The nanobody covered a patch of β-strands and an adjoining loop on a DUF4286 family protein from Bergeyella cardium. The strands offered aromatic, sulfur-containing and small polar side chains, while the loop mixed hydrophobic residues with acidic ones. All structures and binding effects described here were computed, not measured.

Target: MSILSLTFHCPEAVIKNWEKYFNQQLLQSIQGFKSVHQHIFSEIYSEMINEGKNYNLLLFFSTSSDRDDFLNSELLHLKDTIETIFSGEVMTFATLLNAISSSL

Starting nanobody: QVQLVESGGGLVQAGDSLRLSCAASGRLSDILAMGWFRQAPGKERERVASIILKGGKTDYADSVKGRFTISRDNAKRTLYLQMNTLKPEDTAVYYCAAEDFLGVMYWGQGTQVTVSS

This is the structural model for those sequences.
């Protein structure tokens, strides 16, 4: 099981617009990602950041090949969309994870 | 993956200034923010100041606003805390910290600051 972890840092000023974008656009896009069979969207707890919020999106793929195809296609489009909507204020960070063990 | 080493602590008089430095080594590409925390004897560790690495947005605890300034050297992997108008209640061990994009904290060993009246 191959996993893509996407972290979004949203400065305080963009949080309301990010939450609208997430609910109105991003969730629908996730449901349309054919190679993604499960997702988890979460808020990240931070001891250091007092203003702004951090969010995490886990995307689950059957194979590393499906994930690699996603990285070079849908992810590039998603990052471009976010960059455009938020004028580059939302930071996006990607981490590749390979499951060793899971009860999910 | 990141290592942090503080320096610049010491014994000073109330009203004095002191500058703390934090040398960062290792991989910073995964680090969202850096900051300073402090722990006084018998108290919980508290956030003093933070900076978001991209864009440089700073934030301060109310108790240090206007007296302390967090900054970074543009060419160096060094975080600073300029502490002006020091008070006895600023006496603590000061820790440099980094937080990655998953909320994982990395800590230095701490440097003692003692402010006598």
């Amino acid at each position: 099981m191959s996993i893509l972890s996407l972290t979004f840092h949203c400065p305080e000023a963009v949080i309301k617009n990010w939450e609208k974008y997430f609910n109105q656009q991003l969730l629908q896009s996730i449901q349309g990602f054919k190679s993604v069979h499960q997702h988890i969207f979460s808020e990240i707890y931070s001891e250091m950041i007092n203003e702004g919020k951090n969010y995490n999106l886990l995307l689950f793929f059957s194979t590393s090949s499906d994930r690699d195809d996603f990285l070079n296609s849908e992810l590039l489009h998603l990052k471009d969309t976010i960059e455009t909507i938020f004028s580059g204020e939302v930071m996006t960070f990607a981490t590749l994870l390979n499951a060793i063990s899971s009860s999910l | 993956q990141v290592q942090l080493v503080e320096s610049g602590g010491g014994l000073v008089q109330a009203g004095d200034s002191l500058r703390l430095s934090c040398a960062a080594s290792g991989r910073l590409s995964d680090i969202l923010a850096m900051g300073w925390f402090r722990q006084a004897p018998g108290k919980e560790r508290e956030r003093v100041a933070s900076i978001i690495l991209k864009g440089g947005k700073t934030d301060y605890a109310d108790s240090v606003k206007g007296r302390f300034t967090i900054s970074r050297d543009n060419a160096k992997r060094t975080l600073y805390l300029q502490m002006n108008t020091l008070k006895p209640e600023d006496t603590a061990v000061y820790y440099c910290a980094a937080e990655d994009f998953l909320g994982v904290m990395y800590w230095g060993q701490g440097t003692q600051v003692t402010v006598s009246s």

Residues are numbered sequentially along each chain, without an antibody numbering scheme. Mutations were always in the nanobody, and each variant was built on and compared with the running best, initially the starting design.

The first variant was D30->E/S50->L. D30 in CDR1 lay against the target's strand residue F93, and S50 in CDR2 against its loop residue M48. The variant ranked lower. L50 still met M48, but E30 had no lasting contact, so the longer acid may have given up useful packing.

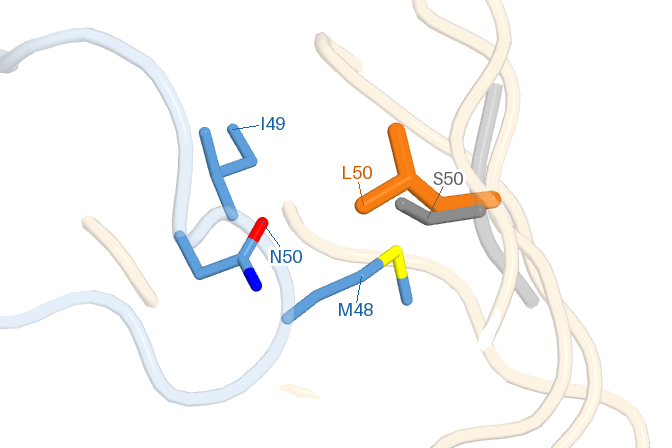
S50->L near target M48, I49 and N50, with the old side chain gray, the new one orange and the target blue. Here and below, any dashes link polar atoms that lie close in one sampled model; the text goes by what most predictions agree on, which may be fewer bonds.

In S29->D/F101->W, S29 of CDR1 only grazed target F93, while F101 of CDR3 rested on T7 and F93 and made a backbone hydrogen bond to T7. Predicted binding was improved, and this became the running best. W101 lacked that bond but extended its packing to H9 and M91. Since D29 stayed peripheral, the larger ring's coverage of the strands was the likelier cause.

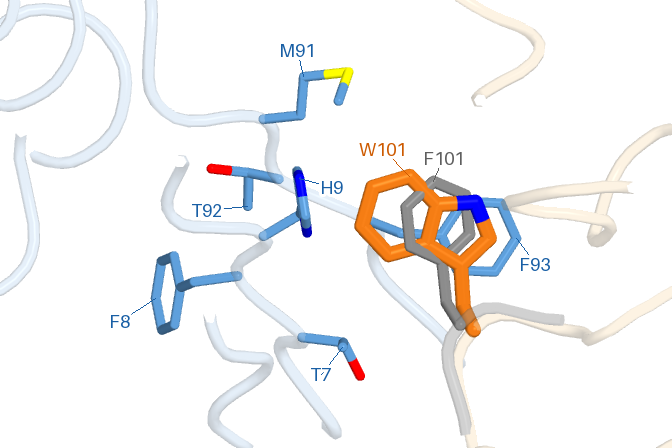
F101->W among target T7, H9, M91 and F93.

D29->S/D30->N removed two CDR1 charges, one at the fringe of target F93 and one against it. Predicted binding was essentially unchanged, and the running best stayed. The contacts also persisted, suggesting that neither charge mattered much.

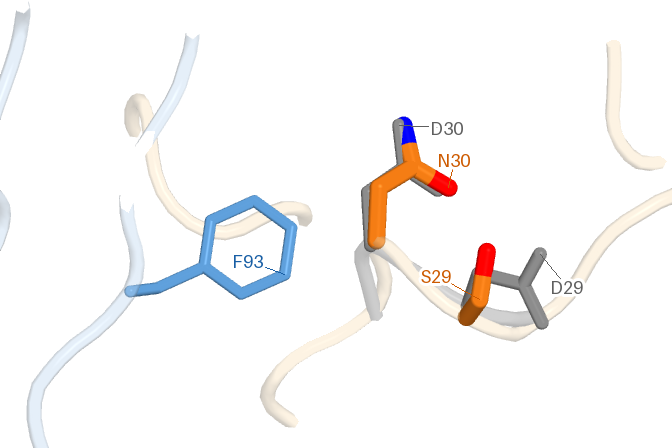
D29->S and D30->N beside target F93.

D29->W/D30->F/M105->H put aromatics at the same two positions and replaced a CDR3 methionine that lay on target E47 and M48. The result was a large predicted loss. Both new CDR1 rings reached F93, but H105 exchanged the methionine's packing for a hydrogen bond to the E47 backbone, which the nanobody's E99 no longer bonded. Weaker support of the loop may have outweighed the aromatic contacts.

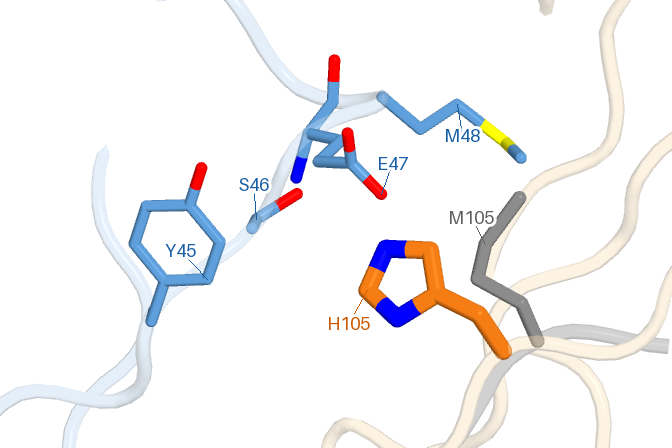
M105->H beside target S46, E47 and M48.

K54->Y/A97->S altered a CDR2 lysine resting on target M91 and a CDR3 alanine at the margin of M48. It was inferior by the score. Both replacements kept those contacts, while the nanobody's I52 lost H9 and its A33 gained I49. These small shifts gave no clear explanation.

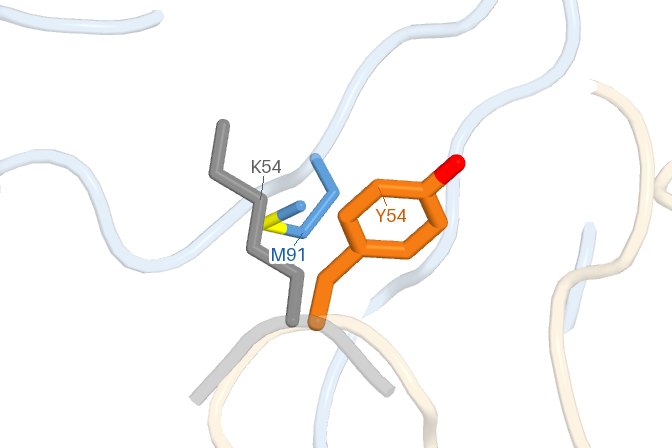
K54->Y next to target M91.

S50->V/E99->F changed two neighbors of target M48. E99, in CDR3, also hydrogen-bonded to S46 and the loop backbone. The pair was predicted to diminish binding sharply, and no reliable bound arrangement emerged. Phenylalanine cannot make the glutamate's side-chain hydrogen bonds, a plausible cause, although the valine could also have contributed.

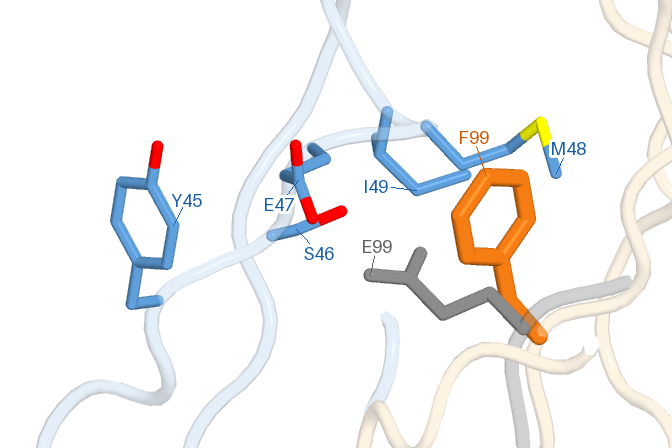
E99->F, laid onto the earlier design's pose, with target S46, E47 and M48.

M34->Y/D59->N involved a CDR1 residue that skimmed target M48 and a CDR2 residue that skimmed N50. Predicted binding was reduced. Neither replacement made a firm contact, and packing was lost between nanobody L32 and target H9 and between M105 and E47. Position 34 usually points into a nanobody's core, so tyrosine may have displaced the nearby loops.

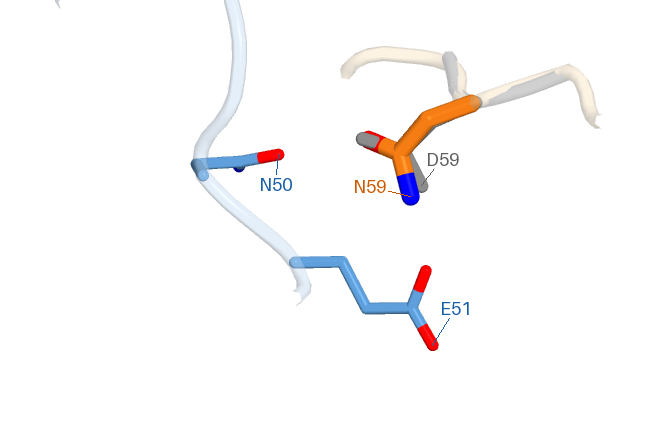
D59->N near target N50 and E51.

S50->Y/D59->S revisited the serine on target M48 and the aspartate near N50. This variant ranked higher and became the running best. Y50 lay across M48 and I49 and hydrogen-bonded to N50 and to the backbone of N50 and E51. S59 bonded to E51, and framework R47 gained bonds to the backbone of E47 and M48. The tyrosine probably suited the loop's mixed hydrophobic and polar character, while serine offered E51 a donor in place of a like charge.

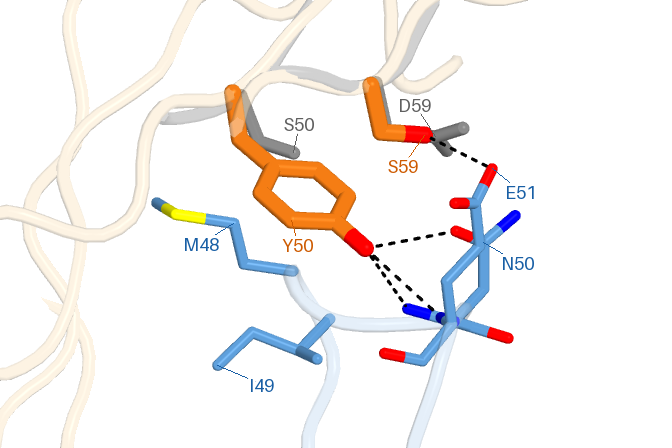
S50->Y and D59->S along target M48, I49, N50 and E51.

In I52->L/E99->D/L102->E, I52 of CDR2 had touched target I49 and M91, E99 had gripped the loop, and L102 of CDR3 had brushed S5, T7, I44 and N56. The outcome was a predicted loss. E102 gained a hydrogen bond to S5, but L52 lost M91, and D99 kept its bond to S46 without those to the loop backbone. Aspartate may have been too short to reach both.

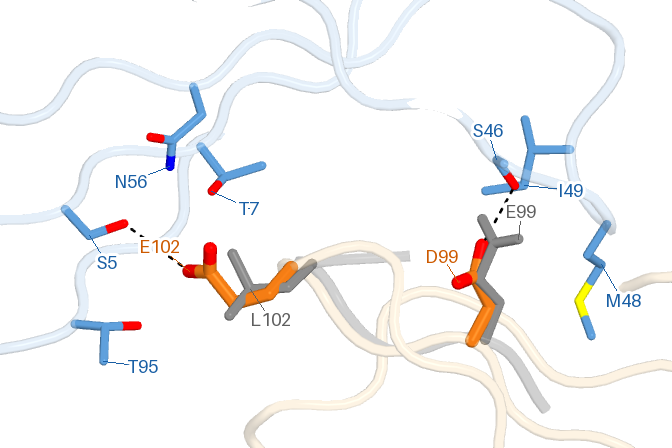
E99->D and L102->E with target S5, T7, S46 and M48.

D30->A/L32->A trimmed two CDR1 side chains, the first on target F93 and the second on H9 and I49. The variant ranked lower. A30 still reached F93, whereas A32 had no stable partner, suggesting that position 32 needed length to bridge strand and loop.

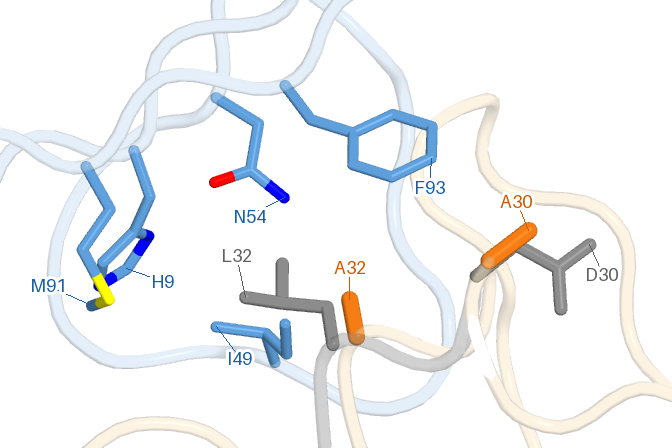
D30->A and L32->A near target H9, I49 and F93.

D30->N/L32->Q/V104->A gave those two positions amides and shortened a CDR3 valine with no regular target contact. It was predicted to boost binding and became the running best. Q32 kept the packing on I49 and hydrogen-bonded to H9 and N54, and W101 gained a backbone bond to T7. N30 stayed on F93, and A104 remained off the target. Glutamine, combining reach with polarity, was the likeliest contributor, though it was not tested alone.

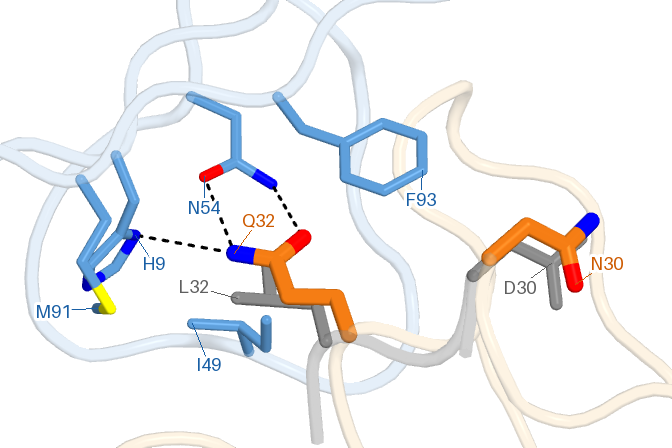
D30->N and L32->Q near target H9, I49, N54 and F93.

Y50->S/W101->H shrank both the tyrosine on the target's M48–E51 loop segment and the tryptophan spanning T7, H9, M91 and F93. Predicted binding was greatly reduced, and the complex could not be modelled with confidence. Loop and strands had probably each lost an anchor.

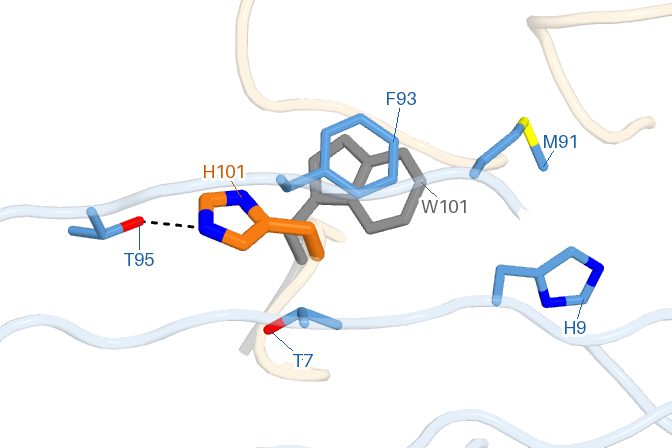
W101->H among target T7, H9, M91 and F93.

Y50->S/S59->R replaced the same tyrosine along with the serine bonded to target E51. This was far inferior by the score. R59 formed a salt bridge with E51, but S50 touched only M48, and the nanobody's R47 lost its bonds to the loop backbone. An exposed ion pair apparently could not replace that network.

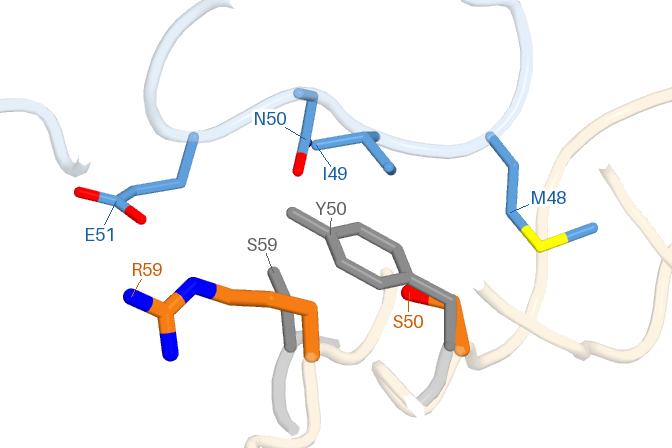
Y50->S and S59->R along target M48, I49, N50 and E51.

S59->E/W101->S/L102->F changed the serine bonded to target E51, the tryptophan on the strands and the loosely engaged leucine beside it. A large predicted loss followed. F102 settled on S5, T95 and L97, but S101 no longer reached H9 or M91, and the nanobody's Q32 lost its bond to H9. E59 hardly met E51. Reduced strand coverage and charge repulsion may both have counted.

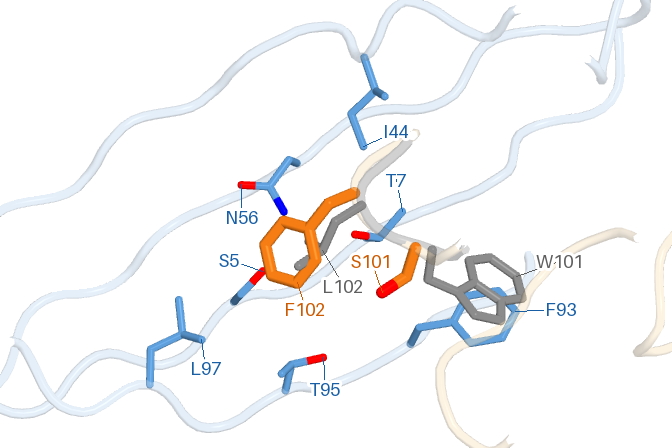
W101->S and L102->F near target S5, T7, F93, T95 and L97.

D29->Y/Y50->R/I52->F replaced the loop-binding tyrosine and two residues then in only faint contact, D29 with target F93 and I52 with M91. The variant ranked far lower and had no dependable placement on the target. Arginine may have fitted poorly over hydrophobic M48 and I49, but the mutations could not be judged separately.

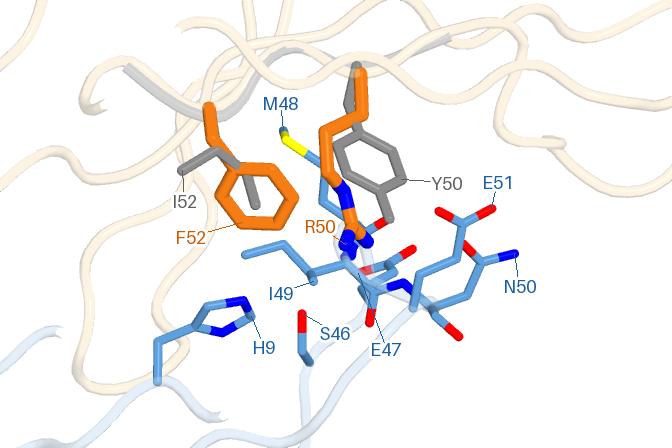
Y50->R and I52->F, laid onto the earlier design's pose, near target H9, M48, I49 and N50.

N30->Y/A33->D/Y50->M altered CDR1 residues resting on target F93 and I49, respectively, together with the tyrosine on the loop. It was predicted to diminish binding substantially. Y30 stayed on F93, but M50 kept only the M48 contact, and Q32 lost its hold on H9 and I49. D33 placed a charge against M48 and I49, probably compounding the loss of the tyrosine's hydrogen bonds.

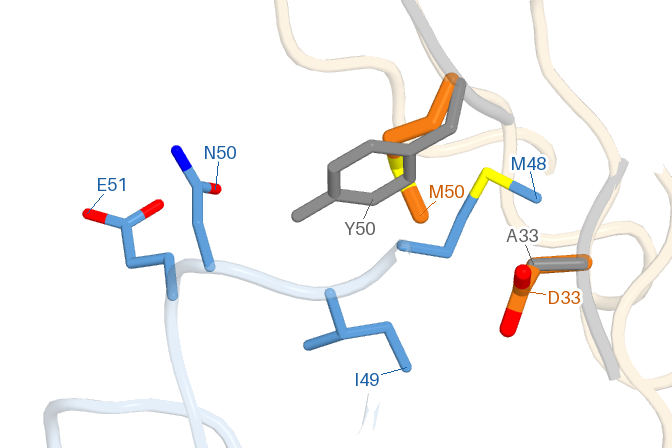
A33->D and Y50->M along target M48, I49, N50 and E51.

Y50->L/L102->H exchanged that tyrosine and the leucine at the edge of the strands around target S5 and T95. Predicted binding fell steeply. H102 bonded to S5 and lay on T95, but L50 reached only M48, and the nanobody's S59 lost its bond to E51. As with methionine, hydrophobicity alone seemed insufficient at position 50.

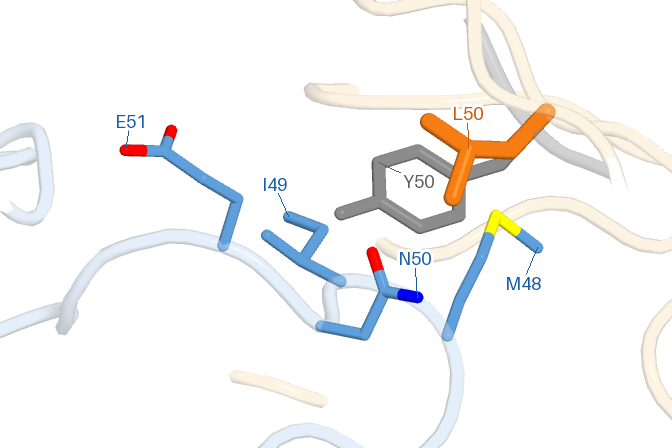
Y50->L beside target M48, I49, N50 and E51.

The best design overall therefore carried S29->D/D30->N/L32->Q/S50->Y/D59->S/F101->W/V104->A. It ranked far higher than the start, and its interface was predicted with confidence.

Final nanobody: QVQLVESGGGLVQAGDSLRLSCAASGRLDNIQAMGWFRQAPGKERERVAYIILKGGKTSYADSVKGRFTISRDNAKRTLYLQMNTLKPEDTAVYYCAAEDWLGAMYWGQGTQVTVSS

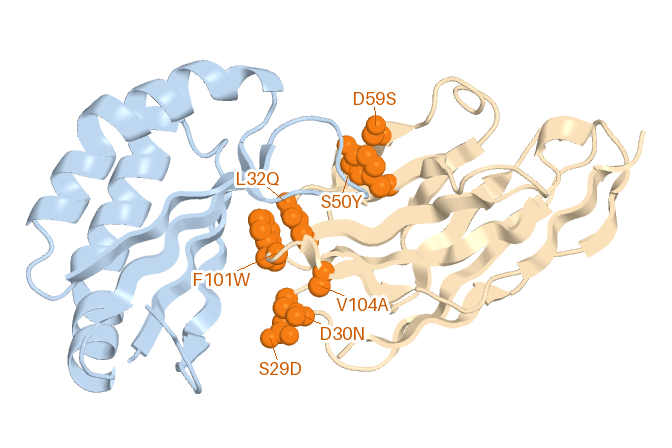
The final complex, with the target pale blue, the nanobody pale orange and side chains that differ from the start as orange spheres.

For this target, the predictions favored two aromatic anchors in the binder: tryptophan at 101 across target T7, H9, M91 and F93, and tyrosine at 50 to cover M48 and I49 while hydrogen-bonding to the loop. Between strands and loop, they favored glutamine at 32, long and polar enough to reach H9, N54 and I49. Around the loop, the preferred binder kept glutamate at 99 for S46 and the backbone, methionine at 105 for E47 and M48, and a small donor at 59 for E51. Its framework F37 and R47 supported the loop, and its R45 and K57 paired with target E47 and E51.

The predictions disfavored variants that shrank either anchor, made position 50 purely hydrophobic, cut 32 back to alanine, replaced E99, or placed an acid against M48 and I49 or beside E51. Because mutations came in groups, these individual preferences remain inferences. Extra contacts at the rim, at binder positions 29 and 102, never made up for losses elsewhere in the modelled interface.